# Nanobody swaps against a putative nucleotidyl transferase

The target is a putative nucleotidyl transferase from the Stenosarchaea group, possibly one domain of it.

Target sequence: MEQITDKKVKDWIDRFLAVIKEKYSPEKVLLFESRARGDNLIDSDVDLIIMSEKFEGINWLKRIRDVAVYWEGLVPLEPICYTPAEFEEKRR

Starting nanobody, numbered sequentially along the chain: QVQLVESGGGLVQPGGRLRLSCAASGFTSRIVIMQWYRQSPGTERELVAAIHTRRGPIDYGDSVKGRFTISRDNAKTTVYLEMNSLKPEDTATYYCSAFRGSRDYWGRGTQVTVSS

The predicted pose of the binder on its target:
């Protein structure tokens, strides 16, 4: 089961990121938690940090809601949307 | 099954205070965005407060800034709305909401009435 879901999850992420690249031109996207460590489980959330200058001036909640519209996966997407400056401030 | 349960509403005089609670249960994974909305008869629901429980950003509606505070329980998926300096204009049904997995989940609401 997990092997089948991993391939489908990857396909959903790839399609999602293609749209994100087109609409937001992100400087960086990070896969967070279990996906980043390679110990992902079936039904695990997809946690992504998306960094784009195009988020400037947009409320943090609106950023997340706008981005989530493009997710087609059957597992939950949990995006976090920063400008690069905001991310550097959080990660120093 | 997913449930959001609000509590703490009631009748209070102008200038008074109330604390609303929202308990989340039945989610199979973490809830990362919790929100309070309110609605008066004949109006659209409006955002009162939102918190990203994992990363911390908070937002408030303009009409409640400085008077209301959203917070969370570190140990549970419970959020609170501390309401101070209440005005008759704050009279509304207050709804807890969770945004998870590109979907909105709603509680049934709790009534807050501010009246002399």
């Amino acid at each position: 089961m997990e092997q089948i879901t991993d391939k489908k999850v990857k396909d959903w992420i790839d399609r999602f990121l293609a749209v994100i690249k087109e609409k937001y031109s992100p400087e960086k996207v990070l896969l967070f938690e279990s996906r980043a460590r390679g110990d992902n489980l079936i039904d695990s959330d997809v946690d992504l940090i998306i960094m784009s200058e195009k988020f400037e001036g947009i409320n943090w909640l609106k950023r997340i809601r706008d981005v989530a519209v493009y997710w087609e996966g059957l597992v939950p997407l949990e995006p976090i949307c920063y400008t690069p400056a905001e991310f550097e401030e959080k990660r120093r | 099954q997913v449930q959001l349960v609000e509590s703490g509403g009631g009748l209070v005089q102008p200038g008074g205070r109330l604390r609303l609670s929202c308990a989340a249960s039945g989610f199979t994974s973490r809830i990362v965005i919790m929100q309070w909305y309110r609605q008066s008869p004949g109006t659209e629901r409006e955002l009162v407060a939102a918190i990203h429980t994992r990363r911390g950003p908070i937002d408030y509606g303009d009409s409640v800034k400085g008077r209301f505070t959203i917070s969370r329980d570190n140990a549970k998926t419970t959020v609170y709305l501390e309401m101070n300096s209440l005005k008759p204009e704050d009279t509304a049904t207050y709804y807890c909401s969770a945004f998870r997995g590109s979907r909105d989940y709603w509680g049934r609401g709790t009534q807050v009435t501010v009246s002399s």

All structures and binding effects here are computed, not measured, and may be mistaken.

## Mutant 1: Val32Lys + Ile33Phe + Ile58Val + Phe99Tyr

The binder's Val32 meets target Glu78, Ile33 nestles against target Trp60, Leu61 and Ile64, Ile58 grazes that tryptophan, and Phe99 covers target Arg65 and Ala68. The mutant is predicted to be severely damaging. No reliable pose emerges. A ring at 33 may crowd the hydrophobic helix face, but no swap can be singled out.

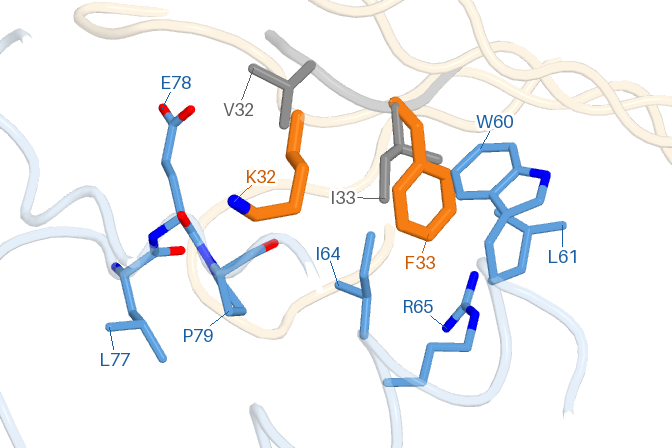
Ile33Phe and Val32Lys near target Trp60, Leu61, Ile64 and Glu78, with old side chains gray, new ones orange and target residues blue. Throughout, dashed lines are the polar contacts of just the one model drawn; the text goes by what most predictions agree on, which may be fewer bonds.

## Mutant 2: Ser29Glu + Arg54Lys

Ser29 brushes target Asp45 and Pro76, while Arg54 forms salt bridges with target Glu33 and Asp47. The pair is predicted to be tolerated, without gain. Glu29 sits near the like-charged Asp45 and Lys54 only skims target Phe32 and Asp47, so the bridges seem dispensable.

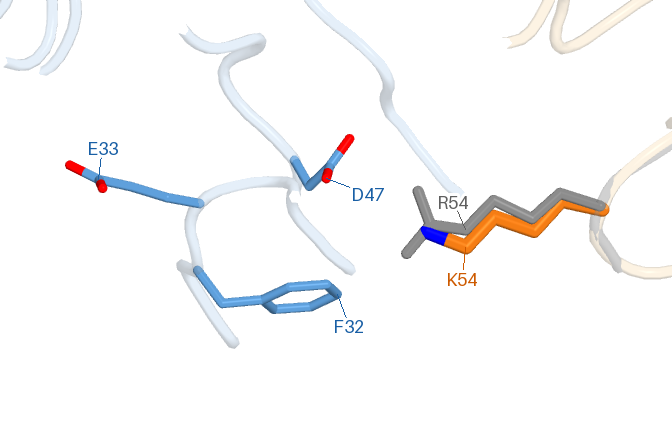
Arg54Lys beside target Phe32, Glu33 and Asp47.

## Mutant 3: Ser29Thr + Arg54Lys

The same serine near target Asp45 and the same bridging arginine are replaced. Predicted binding is essentially unchanged. Thr29 rests against target Asp43, and Lys54 again hardly reaches Asp47. Position 29 appears permissive.

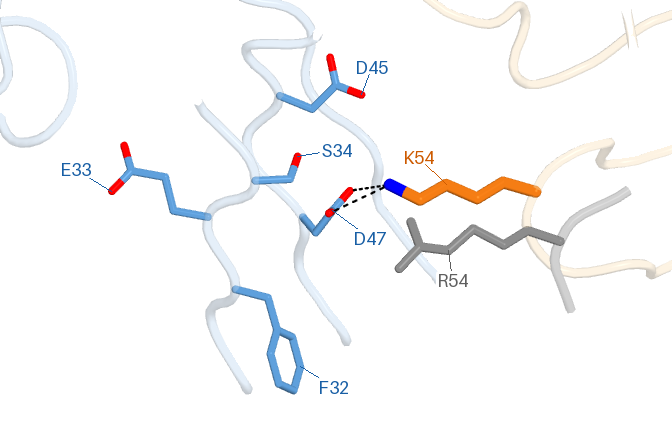
Arg54Lys with target Glu33, Asp45 and Asp47.

## Mutant 4: Ala50Gly + Ile51Pro + Phe99Tyr + Gly101Asn

Ala50 and, faintly, Ile51 touch target Trp60. Phe99 lies over target Arg65 and Ala68, and Gly101 skirts target Pro76, Leu77 and Glu78. This set is predicted to be highly damaging, leaving no dependable pose. Adjacent glycine and proline could disrupt the strand leading into CDR2, although Tyr99, shared with mutant 1, is also suspect.

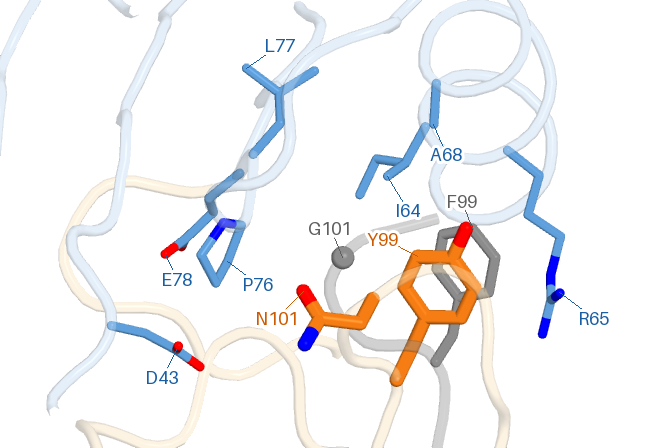
Phe99Tyr and Gly101Asn near target Arg65, Ala68 and Pro76 to Glu78.

## Mutant 5: Ser29Phe + Arg30Asp + Ile33Gly + Ile58Thr

Ser29 and Arg30 lightly touch an acidic region around target Asp45. Ile33 engages target Trp60, Leu61 and Ile64, and Ile58 grazes Trp60. The prediction is heavy damage, and the complex cannot be placed with confidence. Gly33 plausibly empties a hydrophobic contact, while Asp30 may be repelled by the acids.

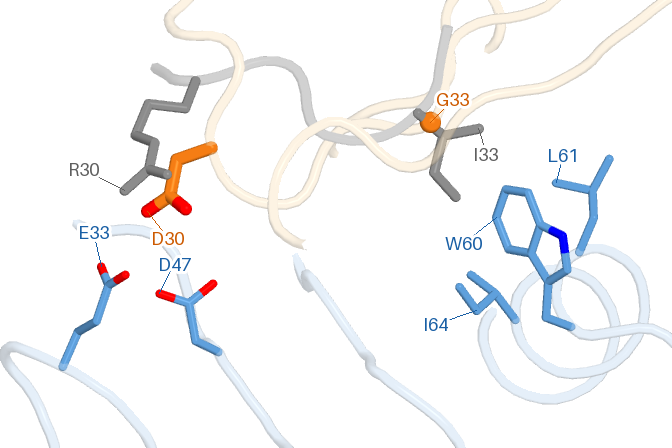
Arg30Asp and Ile33Gly laid onto the earlier pose, with target Glu33, Asp47, Trp60, Leu61 and Ile64.

## Mutant 6: Gln35Phe + Ile51Pro + Arg54Leu + Ser102Ile

Gln35 hydrogen-bonds to target Arg65, and Ser102 to the backbone of target Ala68. Arg54 bridges target Glu33 and Asp47, and Ile51 is marginal to target Trp60. Together the swaps are predicted to be very damaging. No trustworthy pose remains, perhaps because three polar side chains become hydrophobic while proline strains the strand.

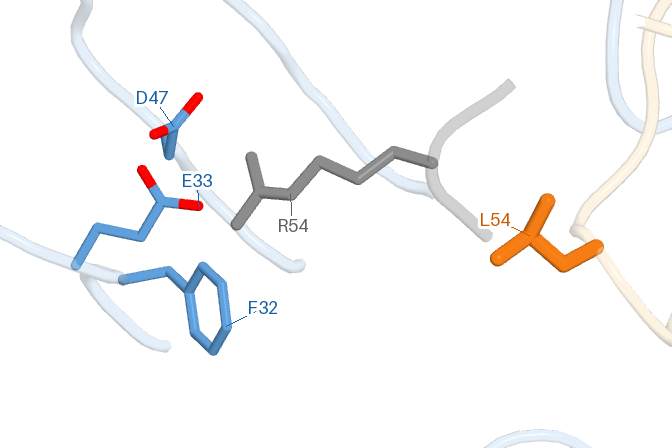
Arg54Leu laid onto the earlier pose, near target Phe32, Glu33 and Asp47.

## Mutant 7: Ile33Arg + Pro57Phe + Phe99Ile + Arg100Pro

Ile33 and Pro57 share target Trp60, Phe99 covers target Arg65 and Ala68, and Arg100 leans on target Pro76. A severely damaging effect is predicted, with no settled pose. Burying a charge at 33 would be costly, and proline could reshape CDR3, but neither is tested alone.

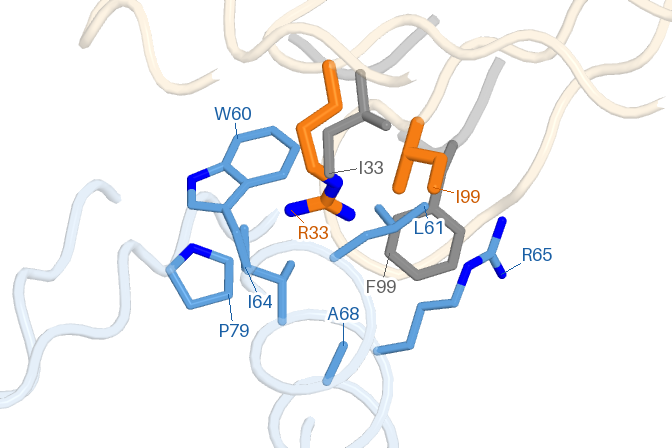
Ile33Arg and Phe99Ile facing target Trp60, Leu61, Ile64, Arg65 and Ala68.

## Mutant 8: Pro57Tyr + Arg100Val

Pro57 sits against target Trp60, and Arg100 against target Pro76. Both swaps together are predicted to be tolerated. Tyr57 keeps the tryptophan contact, suggesting room for a ring, while Val100 only brushes target Pro76 and Leu77. Binder Ala50 reaches target Leu61, but Ile33 loses target Ile64 and Ser102 loses its hydrogen bond.

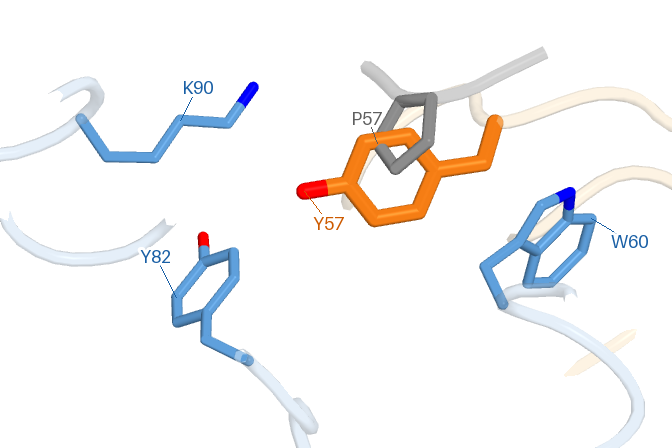
Pro57Tyr with target Trp60, Tyr82 and Lys90.

## Mutant 9: Arg54Gln + Arg55Asn

Arg54 pairs with target Glu33 and Asp47, and Arg55 lies along target Ile80. Removing both charges is predicted to be neutral. Gln54 finds no lasting partner, and Asn55 skims target Ile80, Tyr82 and Lys90. Binder Gly101 gains a backbone hydrogen bond to target Glu78 as Ser102 loses its own. Neither arginine looks essential.

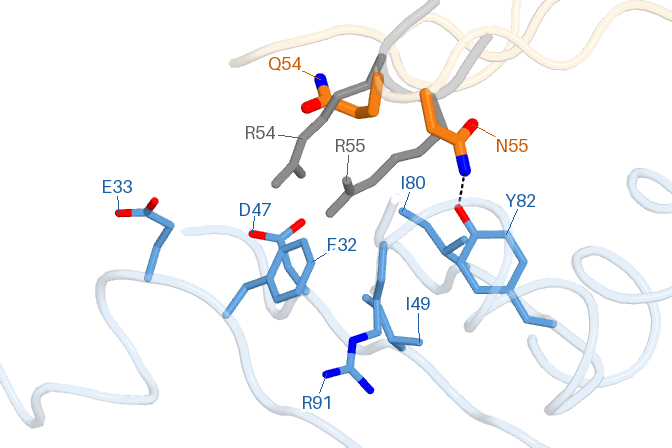
Arg54Gln and Arg55Asn near target Glu33, Asp47, Ile80 and Tyr82.

## Mutant 10: Ala50Pro + Arg54Gln + Arg55Leu + Asp104Asn

Ala50 touches target Trp60, the arginines meet target Glu33, Asp47 and Ile80, and Asp104 forms a salt bridge with target Arg65. The combination is predicted to be strongly damaging and yields no credible pose. Since mutant 9 accepts Gln54 and the loss of Arg55, the proline or the broken Arg65 bridge is the likelier cause. The starting design remains the running best.

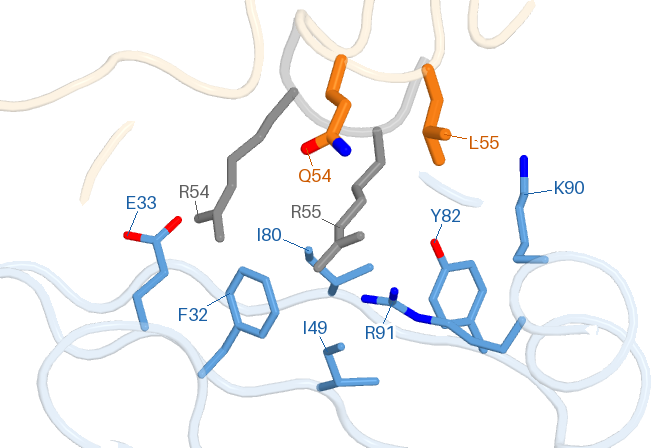
Arg54Gln and Arg55Leu laid onto the earlier pose, near target Glu33, Ile80 and Tyr82.

## Mutant 11: Arg30His + Arg55Leu + Pro57Asn + Ile58Leu

Arg30 grazes target Glu33, Asp45 and Glu78, and Arg55 lies along target Ile80. Pro57 contacts target Trp60, as Ile58 does faintly. This mutant is predicted to be advantageous and becomes the running best. His30 has no steady partner, Leu55 and Asn57 keep their predecessors' contacts, and the Leu58 backbone now hydrogen-bonds to Trp60. Leucine should suit the nonpolar Ile80, and removing proline may free the backbone, but the four swaps share the credit.

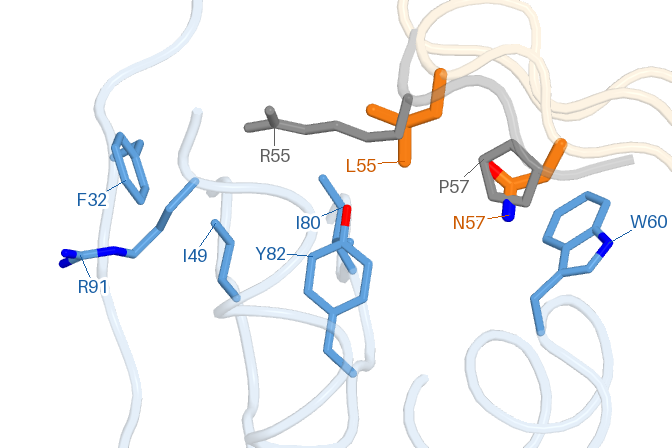
Arg55Leu and Pro57Asn with target Trp60, Ile80 and Tyr82.

## Mutant 12: Val32Ile + Gly101Thr

In the running best, Val32 has no stable contact and Gly101 skirts target Pro76 to Glu78. The swaps are predicted to be tolerated, no more, and are not kept. Ile32 stays unengaged, while Thr101 meets target Trp71 and hydrogen-bonds to the backbone of target Leu77. Losses may offset this: binder Ser29 and Ser102 give up hydrogen bonds to target Asp45 and Ala68, and Ala50 leaves target Trp60.

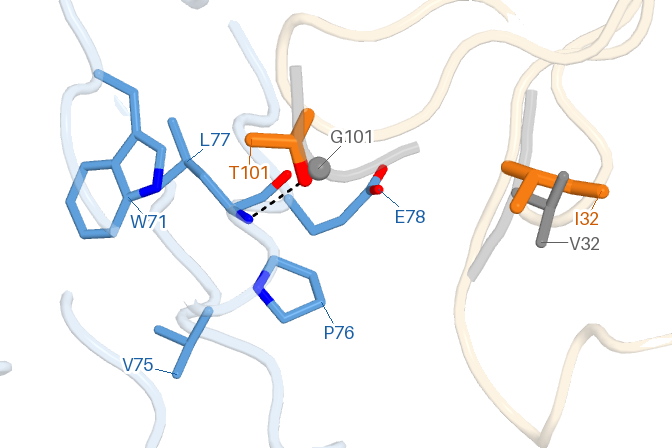
Gly101Thr and Val32Ile with target Trp71, Pro76, Leu77 and Glu78.

## Mutant 13: Ile33Val + Ser102Asn

Ile33 spans target Trp60, Leu61 and Ile64, and Ser102 bonds to the backbone of target Ala68. The predicted effect is neutral, so the running best stands. The shorter Val33 loses Ile64. Asn102 still touches Ala68 but bonds to the backbone of target Trp71, and binder Arg54 bridges to target Glu78. Gains and losses may cancel.

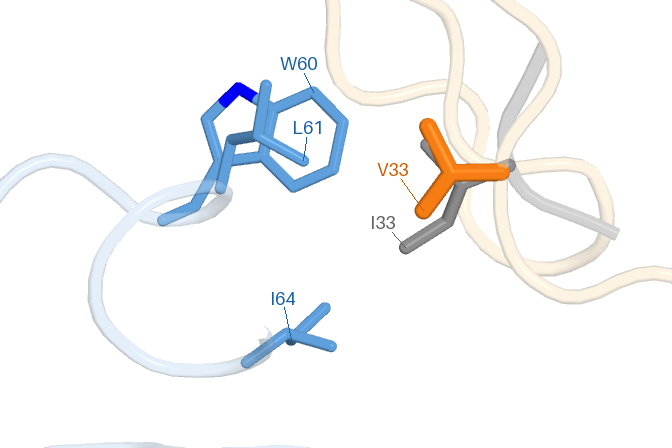
Ile33Val facing target Trp60, Leu61 and Ile64.

## Mutant 14: Asn57Pro + Leu58Ile + Ser102Thr + Arg103Thr

Asn57 and Leu58 engage target Trp60, Ser102 bonds to target Ala68, and Arg103 has no steady partner. The mutant is predicted to be severely damaging. Pro57 still touches Trp60, but the backbone hydrogen bond at 58 disappears. Thr102 contacts target Ala68 and Trp71 without a hydrogen bond, Thr103 stays free, and binder Ser29 loses target Asp45. The missing hydrogen bonds, especially to Trp60, are a plausible cause.

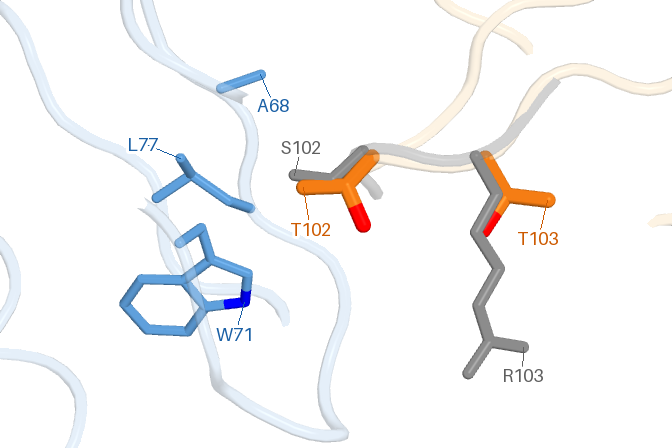
Ser102Thr and Arg103Thr near target Ala68, Trp71 and Leu77.

## Mutant 15: Leu55Arg + Leu58Val

Leu55 rests on target Ile80, and the Leu58 backbone bonds to target Trp60. This pair is predicted to be damaging. Val58 retains the bond, though binder Ala50 loses Trp60. Arg55 keeps Ile80 and hydrogen-bonds to target Tyr82, but approaches the positive target Lys90. Repulsion may outweigh the new bond, although the valine could also contribute.

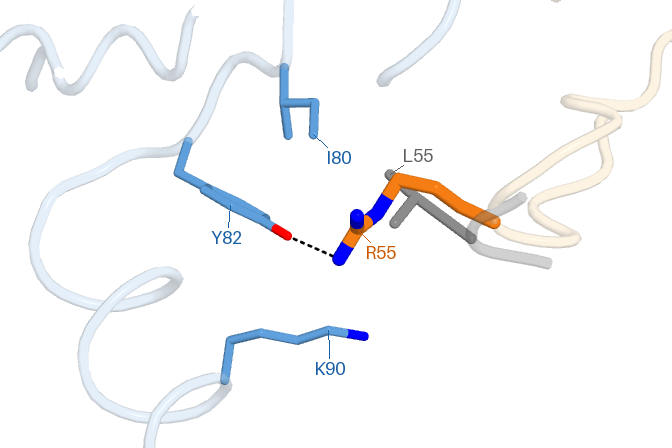
Leu55Arg with target Ile80, Tyr82 and Lys90.

## Mutant 16: Gly101Thr + Ser102Asn

Gly101 only skirts target Pro76 to Glu78, and Ser102 bonds to target Ala68. The pairing is predicted to be advantageous and is carried forward as the running best. Thr101 fits against target Trp71, Pro76 and Leu77 and bonds to the Leu77 backbone, while Asn102 touches Ala68 and bonds to the Trp71 backbone. Neither gives a gain in mutants 12 and 13, so they may cooperate, with asparagine replacing the serine bond lost beside Thr101. Their earlier companion swaps could also have masked a benefit.

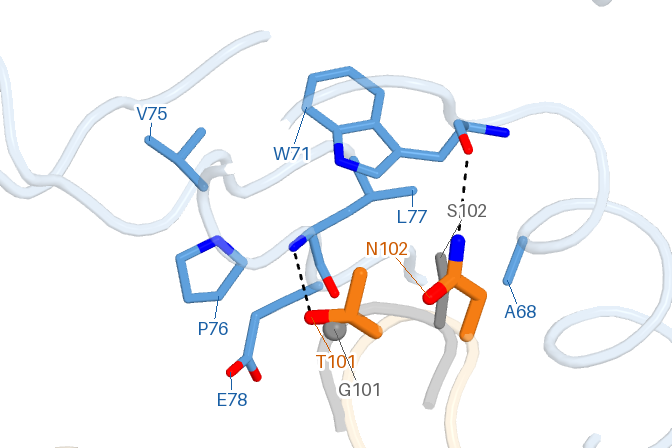
Gly101Thr and Ser102Asn with target Ala68, Trp71, Pro76 and Leu77.

## Mutant 17: Val32Ile + Ile33Val

Val32 lacks a steady partner, while Ile33 spans target Trp60, Leu61 and Ile64. The exchange is predicted to be tolerated and is not kept. Val33 gives up Ile64, but Ile32 reaches it and target Glu78, apparently compensating. Binder His30 gains a hydrogen bond to Glu78, and Arg100 leaves target Pro76.

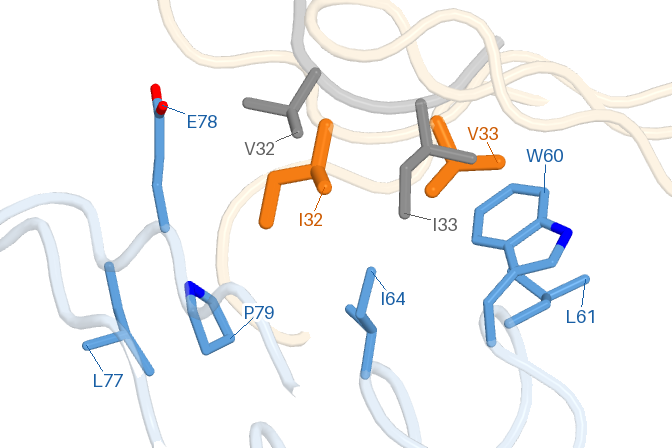
Val32Ile and Ile33Val near target Trp60, Leu61, Ile64 and Glu78.

## The resulting design

The best design is mutant 16, carrying Arg30His + Arg55Leu + Pro57Asn + Ile58Leu + Gly101Thr + Ser102Asn. It is predicted to bind far better than the start, with moderate confidence in the modelled interface.

Final sequence: QVQLVESGGGLVQPGGRLRLSCAASGFTSHIVIMQWYRQSPGTERELVAAIHTRLGNLDYGDSVKGRFTISRDNAKTTVYLEMNSLKPEDTATYYCSAFRTNRDYWGRGTQVTVSS

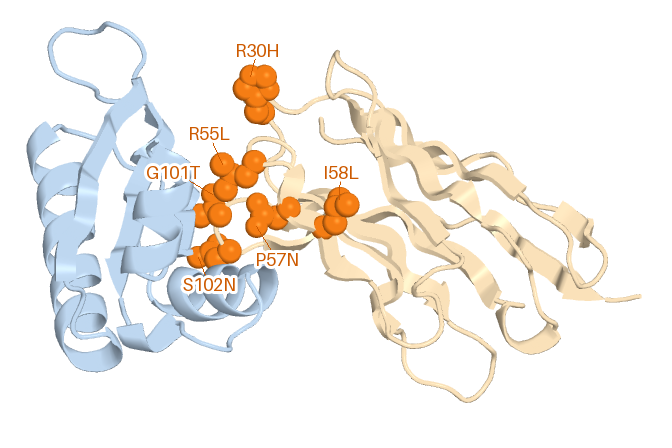
The final complex, with the target pale blue, the binder pale orange and side chains that differ from the start as orange spheres.

## What this target wants

The predictions favor enclosing target Trp60 with binder Ile33, Ala50, His52, Asn57 and Asp59, plus a backbone hydrogen bond from position 58. Position 33 suits a branched aliphatic side chain, isoleucine or valine, which also covers target Leu61. Leucine at 55 suits target Ile80 without bringing a charge near target Lys90.

Target Arg65 is held by binder Gln35, Phe99 and Asp104, which offer a hydrogen bond, a ring and an opposite charge. Every mutant altering one of them loses its predicted pose, though always alongside other swaps. In CDR3, the predictions favor Thr101 and Asn102 together, compact polar residues that bond to the exposed backbone of target Leu77 and Trp71. Binder Arg54 and Arg100 end up bridging target Glu78 and Asp45, but both appear replaceable in the starting design.

The predictions discourage proline at binder 50 or 51, a return to proline at 57, and glycine, arginine or phenylalanine at 33. These warnings all come from combined swaps, so each remains an inference.